The target is a lysophospholipase L1-like esterase from Luteococcus.

Target sequence: MDNKFLSVTTAVALSGAITLGSVPQAQAATVGYVRKVTALGDSYPAGSMGNEGNSYVERYGRRTGQRPLNHARGGWRTTDVLYMFANSPVTLRNVRDTRTVIITIGANDIAGSYRNPSGAANSVAAYQPALDKMRGNLNKVLWHVSKARGGANGRVVVTTYNNIYTDGSHLTAKGSSYARGAENLTRAVNSIILSSCARYKMACVDVYPAFNVSSVDSLVNYDGTHPSSKGHQLYADKIYARVR

Starting minibinder: NKGEYLDDDPELIELMAKMRKAFLRYSLLKESGDADPEEIKAAKKKLKSLFKQDRRRKRKLADAAGDDFDDSYQNDDEIDKAFDKNMKDFDNFI

A model of the two together, with the target as the first chain:
């Protein structure tokens, strides 16, 4: 169901008459009217590791009748999303026009450069410059999304991550320093995501706690990191609970 | 819903468990720095075999559901390319 007429009707109806002013206001009110979902991010919304075309984006889209426009790509960082905004007018148009936007990005800003998290087992202080850079770039990503939607951010979904290094039996096999560092860096990344999401009053979805279960091996893929099909369904369920 | 028929398939669940063990072994061998190259090759071959079984099972389930996959998993050559790409990506993270 398309809600664009409610927004346009409200703006026009305030005058009580047909206003002869420029039509830019009617065009500016056409935000989020296309029954589709736009996705931005990395391997997670892209469905890497065997969930291509069946990630939490596609699962959410099918459940809600919103056809997916998935712009997510494996390995991407916040800077890759910014580059895409600068070089793909269609991407920002889709962000403006589609009913829902789903964003998961930022893990590779840290885990892509710091593959062994053991150095963070006791403190993330050595990683603070990289975390600050991620925060700045994520804020720019969300600013562009907010700007494209005219500040109508209630259906812009920003998700956190499960453990960005590994979880379950793989994490146990990596040892306790690795595990503490992975947890510390994942918490730092997710804290940045949640604070940036809150800053723009977007629909924040924190999936991390849902992976703190004894059955976590069933929720992560064979690499111990990316969501399994059940993990993707869990993300989709959390998104649906937040925005129907 | 499209794709949800995959989530509870007993064969896919078993294949996932096997692939998880095979991936961990491959990963640990690669990280050791002095593992026998033939052990690394055998671990990768085992993982590839399981990956192909997983993709064939998914295709069979999708066909039975009247569902089209979004990617190029239509034949064994495309499955091989997808696996090789995934392993290249993982090797480059190390």

All structures and binding changes described here are a computational model's predictions, not experimental observations.

## Position 89

The binder's D89, in helix 3, has no lasting contact with the target. What happens with a change of D to I at position 89?

The variant is predicted to bind more tightly and becomes the working design. I89 only grazes target S48 and H226. Such light contact explains little, but a hydrophobic side chain may sit more easily against this surface than a carboxylate, which prefers to stay in water.

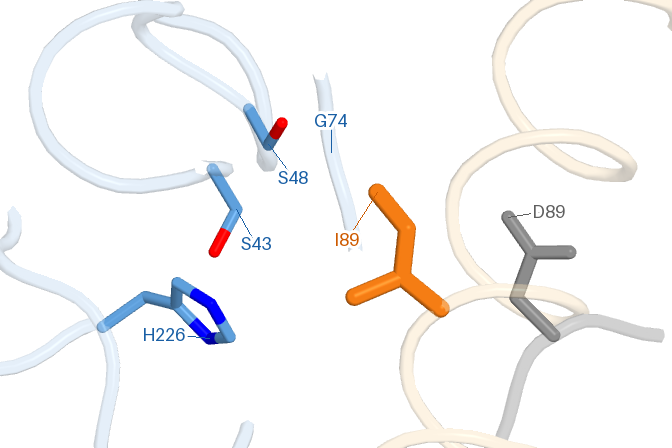
D to I at position 89 near target S43, S48, G74 and H226, with the old side chain gray, the new one orange and the target's residues blue. Throughout, dashed lines are the polar contacts of just the one model drawn; the text counts only contacts that most of the models share.

## Position 27

S27, in the binder's first helix, forms a hydrogen bond with target K174. How does S to P at position 27 fare?

The predicted effect is strongly negative, and serine stays. Proline loses the bond to K174. The binder's E31 also loses its salt bridge to that lysine, while its F23 and L47 part from target H170 and Y222. A few contacts appear elsewhere without making up for this. Proline lacks the backbone NH that a helix needs, so it probably distorts helix 1 and displaces its neighbors.

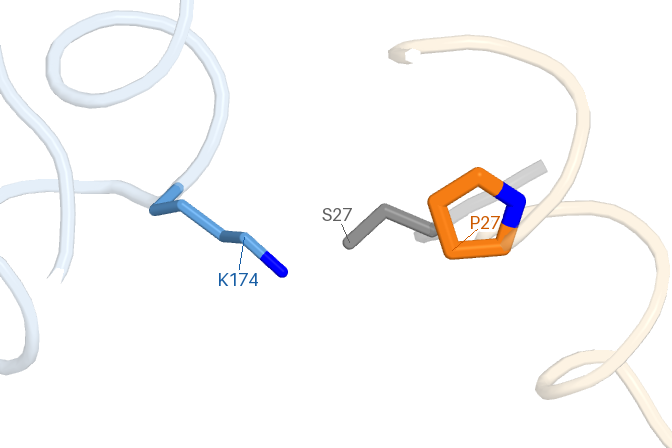
S to P at position 27, shown with target K174.

## Position 86

In helix 3, the binder's N86 rests against target M49 and hydrogen-bonds to target Y222. What does N to H at position 86 do?

Predicted binding is essentially unchanged, so the change is not kept. Histidine preserves both interactions and adds a hydrogen bond to the backbone of target G50, while the binder's F90 loses touch with target D223. Histidine seems to do the same polar job as asparagine, with no net benefit from its extra bond.

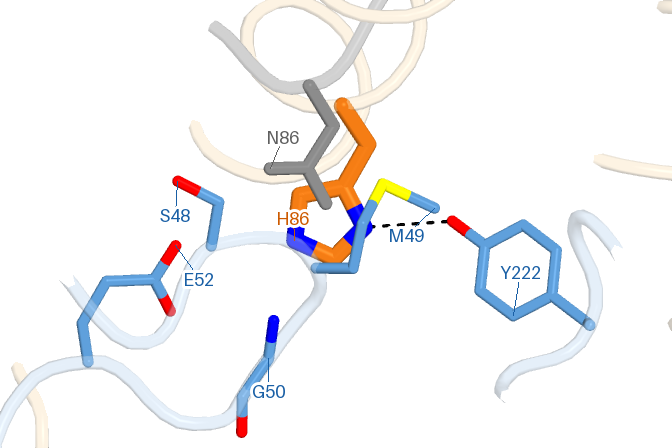
N to H at position 86, among target S48, M49, G50, E52 and Y222.

## Position 90

The ring of the binder's F90, also in helix 3, lies against target M49 and D223. What follows from F to A at position 90?

This variant is more likely to bind, by the model, and it becomes the working design, now carrying I89 and A90. Alanine still touches M49, though not D223. The binder's I89 settles against target S48, and its terminal I94 gains a backbone hydrogen bond to target S43 and contact with Y44. Removing the bulky ring probably lets the end of the binder fit more closely against the target.

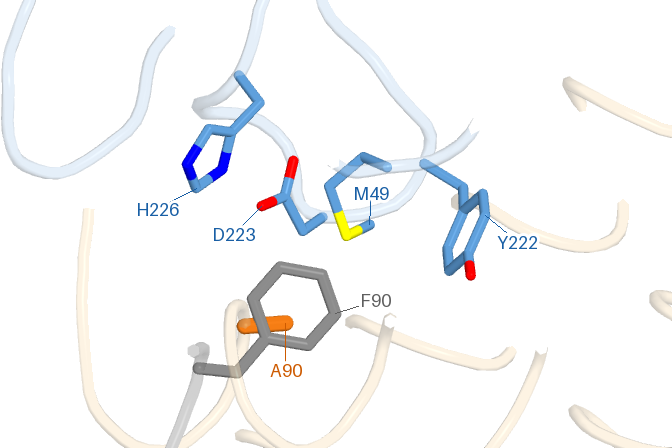
F to A at position 90, with target M49, Y222, D223 and H226.

## Position 88

The binder's K88, in helix 3, makes no persistent contact with the target. Does K to A at position 88 matter?

The predicted effect is neutral, and lysine is retained. Alanine does not reach the target either, although the binder's E31 makes some extra contact with target K174. Position 88 appears to lie outside the interface, where its charge and length count for little.

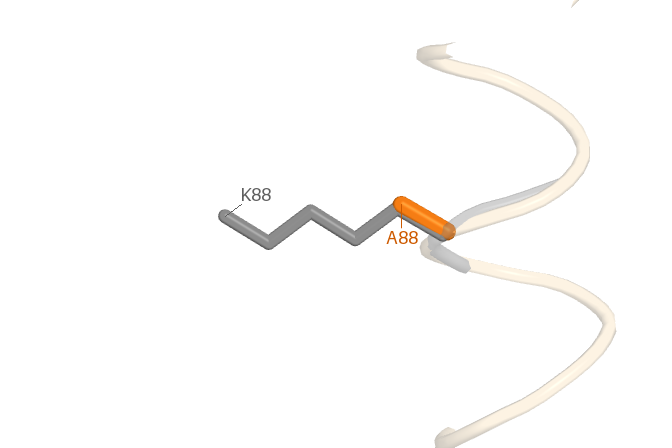
K to A at position 88, with no target residue near enough to draw.

## Position 47

L47, in the binder's second helix, sits against target Y222, as do the binder's M16, M19, F23 and F51. What comes of L to W at position 47?

The variant is predicted to bind much more weakly and is set aside. Tryptophan still touches Y222, but the binder's F51 no longer does, and its I89 and A90 lose target G74 and M49. A new salt bridge from binder D7 to target R59 does not compensate. The large indole probably crowds the side chains around the tyrosine.

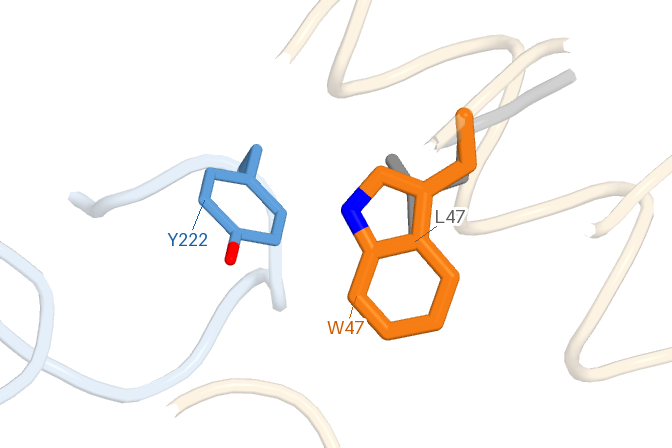
L to W at position 47, beside target Y222.

## Position 86 again

With A90 now a helical turn away, the binder's N86 still touches target M49 and hydrogen-bonds to Y222. What does N to H at position 86 do in this setting?

Again the variant is about as likely to bind, by the model, and asparagine stays. Histidine keeps both interactions and bonds to the backbone of target G50, as before. The two residues look interchangeable whether position 90 is large or small.

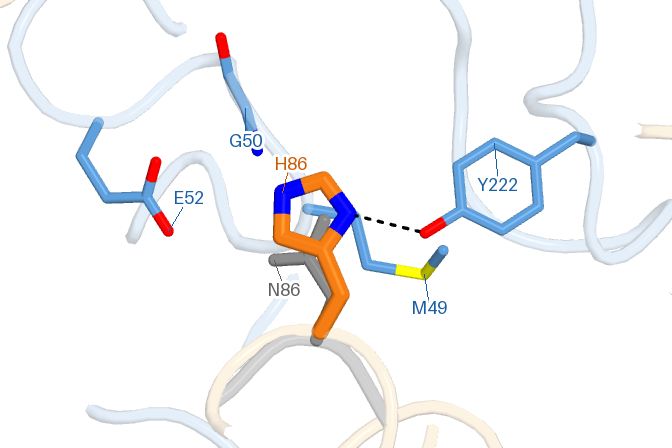
N to H at position 86 in the A90 design, with target M49, G50, E52 and Y222.

## Position 91

D91, late in the binder's third helix, just brushes target R115. What is the effect of D to E at position 91?

Predicted binding hardly moves, and the working design keeps aspartate. E91 forms a hydrogen bond to R115 through its own backbone, and the binder's I94 picks up contact with target Y161. The longer acid forms no salt bridge with the arginine, which may be why the extra reach brings nothing.

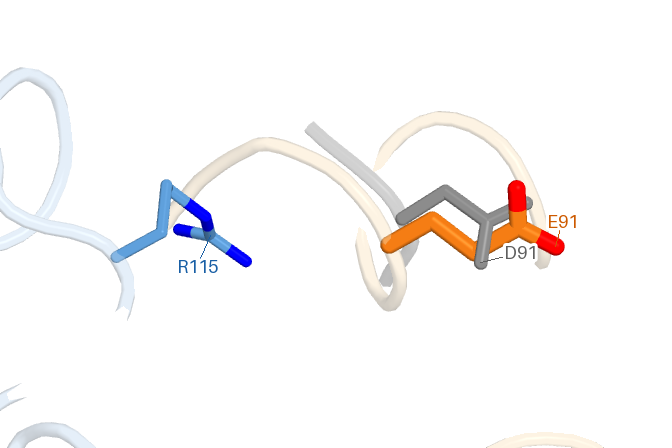
D to E at position 91, next to target R115.

## Position 47 again

The binder's L47 remains in contact with target Y222. How does L to F at position 47 turn out?

The predicted effect is negative, though less so than with tryptophan, and leucine stays. Phenylalanine keeps the contact with Y222, but the binder's F23 loses target H170 and its I89 loses target S48. Near the start of the binder, K2 and D7 shift their contacts. The penalty grows with ring size, suggesting a space that suits leucine and has little room to spare.

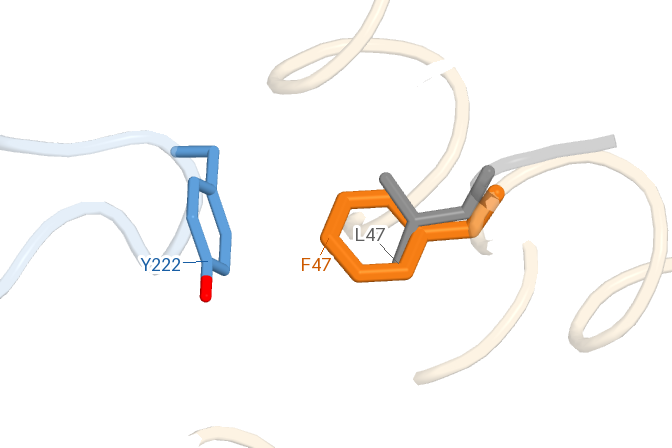
L to F at position 47, beside target Y222.

## Position 69

F69, in a binder loop, leans on target N54. What does F to Y at position 69 bring?

There is no real change in predicted binding, so it is not carried forward. Tyrosine has no stable contact with the target, and the binder's D7 slips away from target K230. Since the variant does as well without them, both contacts are probably peripheral.

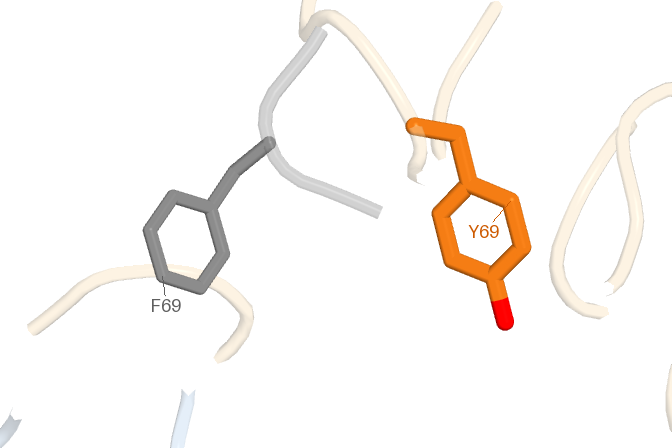
F to Y at position 69, with the old binder laid onto the new pose and no target residue close enough to draw.

## Position 19

The binder's M19 reaches from helix 1 to target Y222. What happens with M to W at position 19?

The variant is far less likely to bind, by the model, and methionine stays. W19 touches Y222, but the binder's L47 and F51 both lose it, and N86 loses its hydrogen bond to it. New contacts from binder F93 to target T225 and H226 do not offset this. A flexible methionine can fit between its neighbors, whereas a rigid indole seems to push them off the tyrosine.

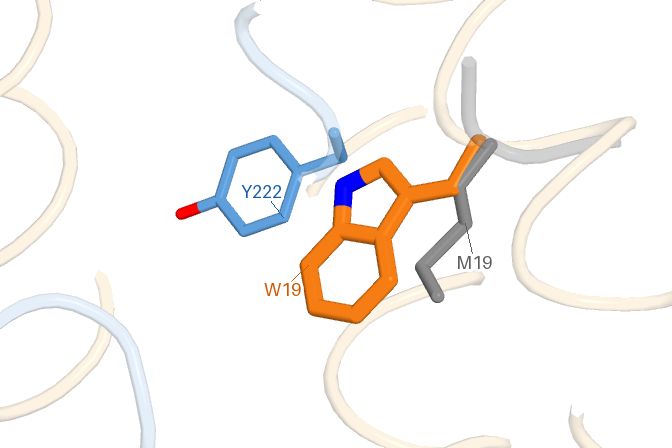
M to W at position 19, beside target Y222.

## Position 31

E31, in the binder's first helix, forms a salt bridge with target K174. How does the charge reversal of E to R at position 31 play out?

The variant is predicted to bind about as tightly, and glutamate is kept. Arginine only skims target K174 and Y178, while contacts shuffle at the binder's D7, F93 and I94. The salt bridge appears to contribute little, perhaps because water weakens it and a long arginine can turn away from the lysine.

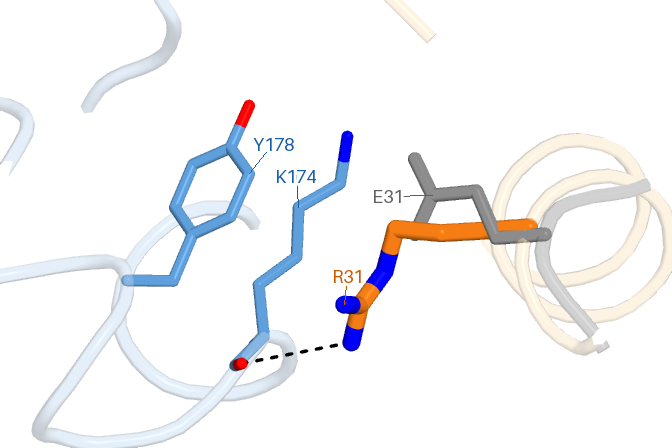
E to R at position 31, with target K174 and Y178.

## Position 55

The binder's R55, in helix 2, makes only glancing contact with target G50. Does R to E at position 55 shift the prediction?

The predicted effect is negligible, and arginine remains. Glutamate makes no regular contact with the target. Tolerance of the opposite charge suggests that this position is at the fringe of the interface.

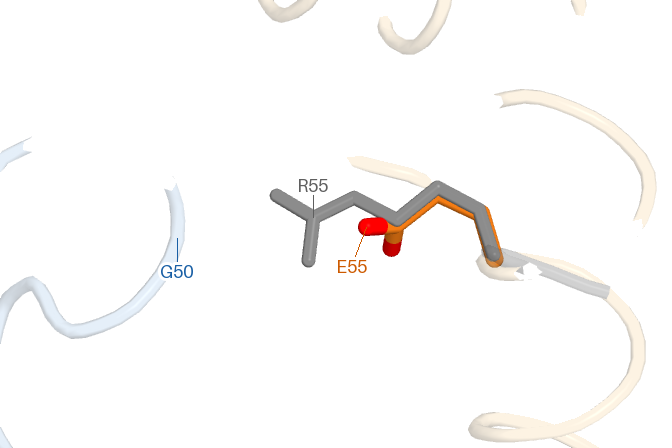
R to E at position 55, near target G50.

## Another change at position 86

The binder's N86 touches target M49 and shares a hydrogen bond with Y222. What about N to D at position 86?

Predicted binding stays about level, and the change is left out. Aspartate keeps both interactions and also rests against Y222, but its negative charge sits close to target E52. The binder's I94 loses target A107. Gains and costs may cancel here. Asparagine, histidine and aspartate can all accept a hydrogen bond, which could be what this site needs.

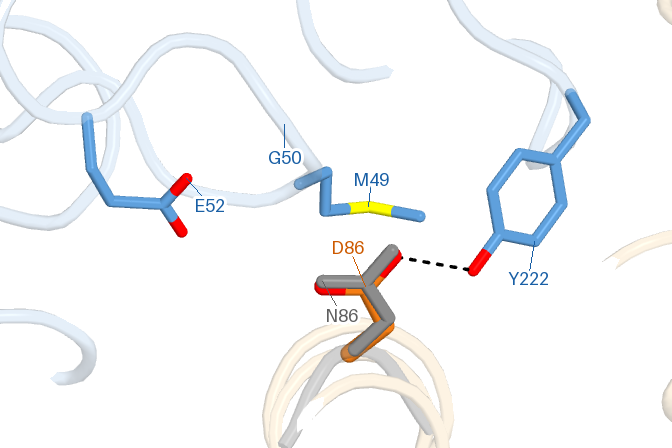
N to D at position 86, with target M49, G50, E52 and Y222.

## Position 51

F51, a turn from L47 in the binder's second helix, presses on target Y222. What results from F to L at position 51?

Binding is predicted to be much weaker, so phenylalanine stays. Leucine no longer holds contact with Y222. The binder's F93 and I94 also lose target G75 and A107, although its I89 gains M49. Leucine is hydrophobic too, but it probably lacks the reach and flat surface needed to meet the tyrosine from here.

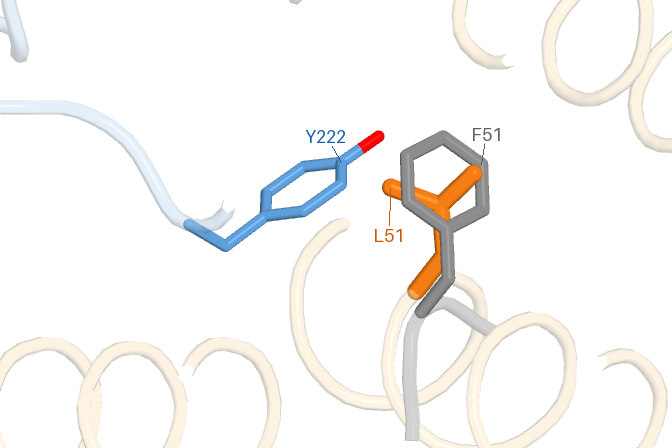
F to L at position 51, with target Y222.

## Position 55 again

The binder's R55 still lies just within reach of target G50. How does R to N at position 55 compare?

The variant is about equally likely to bind, by the model, and is not adopted. Asparagine has no dependable contact with the target. Positive, negative and neutral side chains all fare alike, so the light touch on G50 seems dispensable.

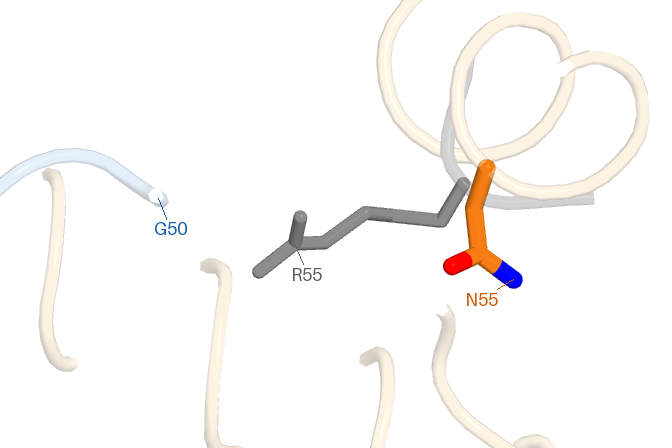
R to N at position 55, near target G50.

## Position 20

R20, in the binder's first helix, lies against target H170 and D217 and hydrogen-bonds to the backbone of target D217, V220 and N221. Its own backbone bonds to H170. What does R to E at position 20 do?

The predicted effect is negative, and arginine stays. Glutamate keeps the bond to H170 and touches target Y222, but it loses the bonds to the target's backbone and puts a negative charge near D217. Contacts also rearrange at the binder's F93 and I94. Arginine can donate hydrogen bonds to backbone carbonyls and a carboxylate cannot, which, along with the repulsion, likely explains the loss.

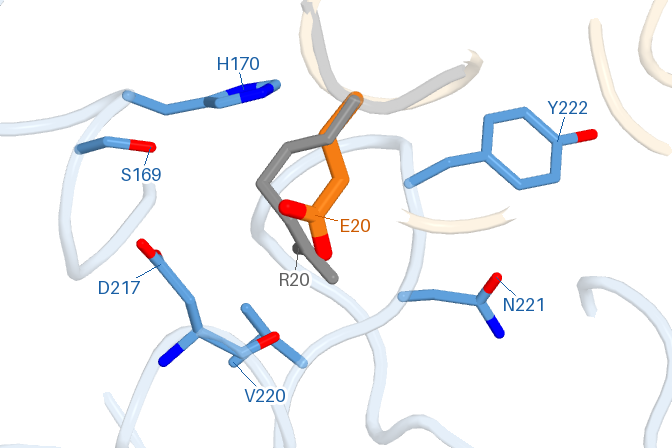
R to E at position 20, with target S169, H170, D217, V220, N221 and Y222.

## What the target wants

The best design overall carries D to I at position 89 and F to A at position 90. It is predicted to bind much more tightly than the start, with a confidently modelled interface.

Final sequence: NKGEYLDDDPELIELMAKMRKAFLRYSLLKESGDADPEEIKAAKKKLKSLFKQDRRRKRKLADAAGDDFDDSYQNDDEIDKAFDKNMKIADNFI

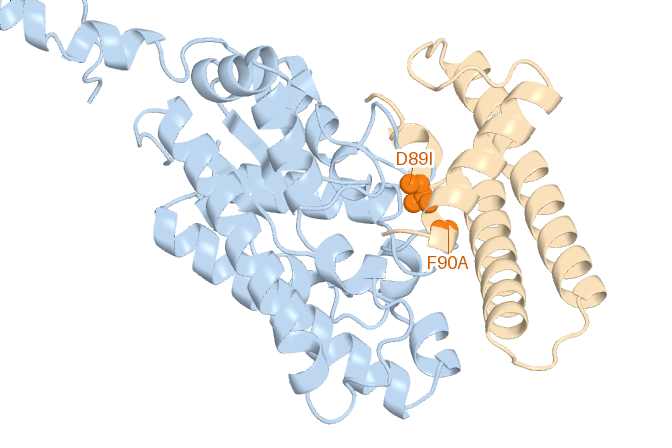
The whole final complex, with the target pale blue, the binder pale orange and the side chains that differ from the start as orange spheres.

The predictions favor a closely fitted hydrophobic cluster around target Y222, with flexible methionine at binder position 19, leucine at 47 and phenylalanine at 51. The binder's M16 and F23 complete the cluster, though neither is varied here. Nearby, the model prefers arginine at 20, bonding to the target's backbone, and serine at 27, facing target K174. Position 86 accepts several polar residues that bond to Y222.

At the end of helix 3, the predictions favor hydrophobic isoleucine at 89 and small alanine at 90. With these in place, the binder's I94 nestles among target Y44, A107, N108, I164 and T225. The changes tried at binder positions 31, 55, 69, 88 and 91 make little predicted difference.

By the model, the things to avoid are bulkier rings at 19 or 47, a shorter side chain at 51, proline within helix 1, and an acid at 20 beside target D217.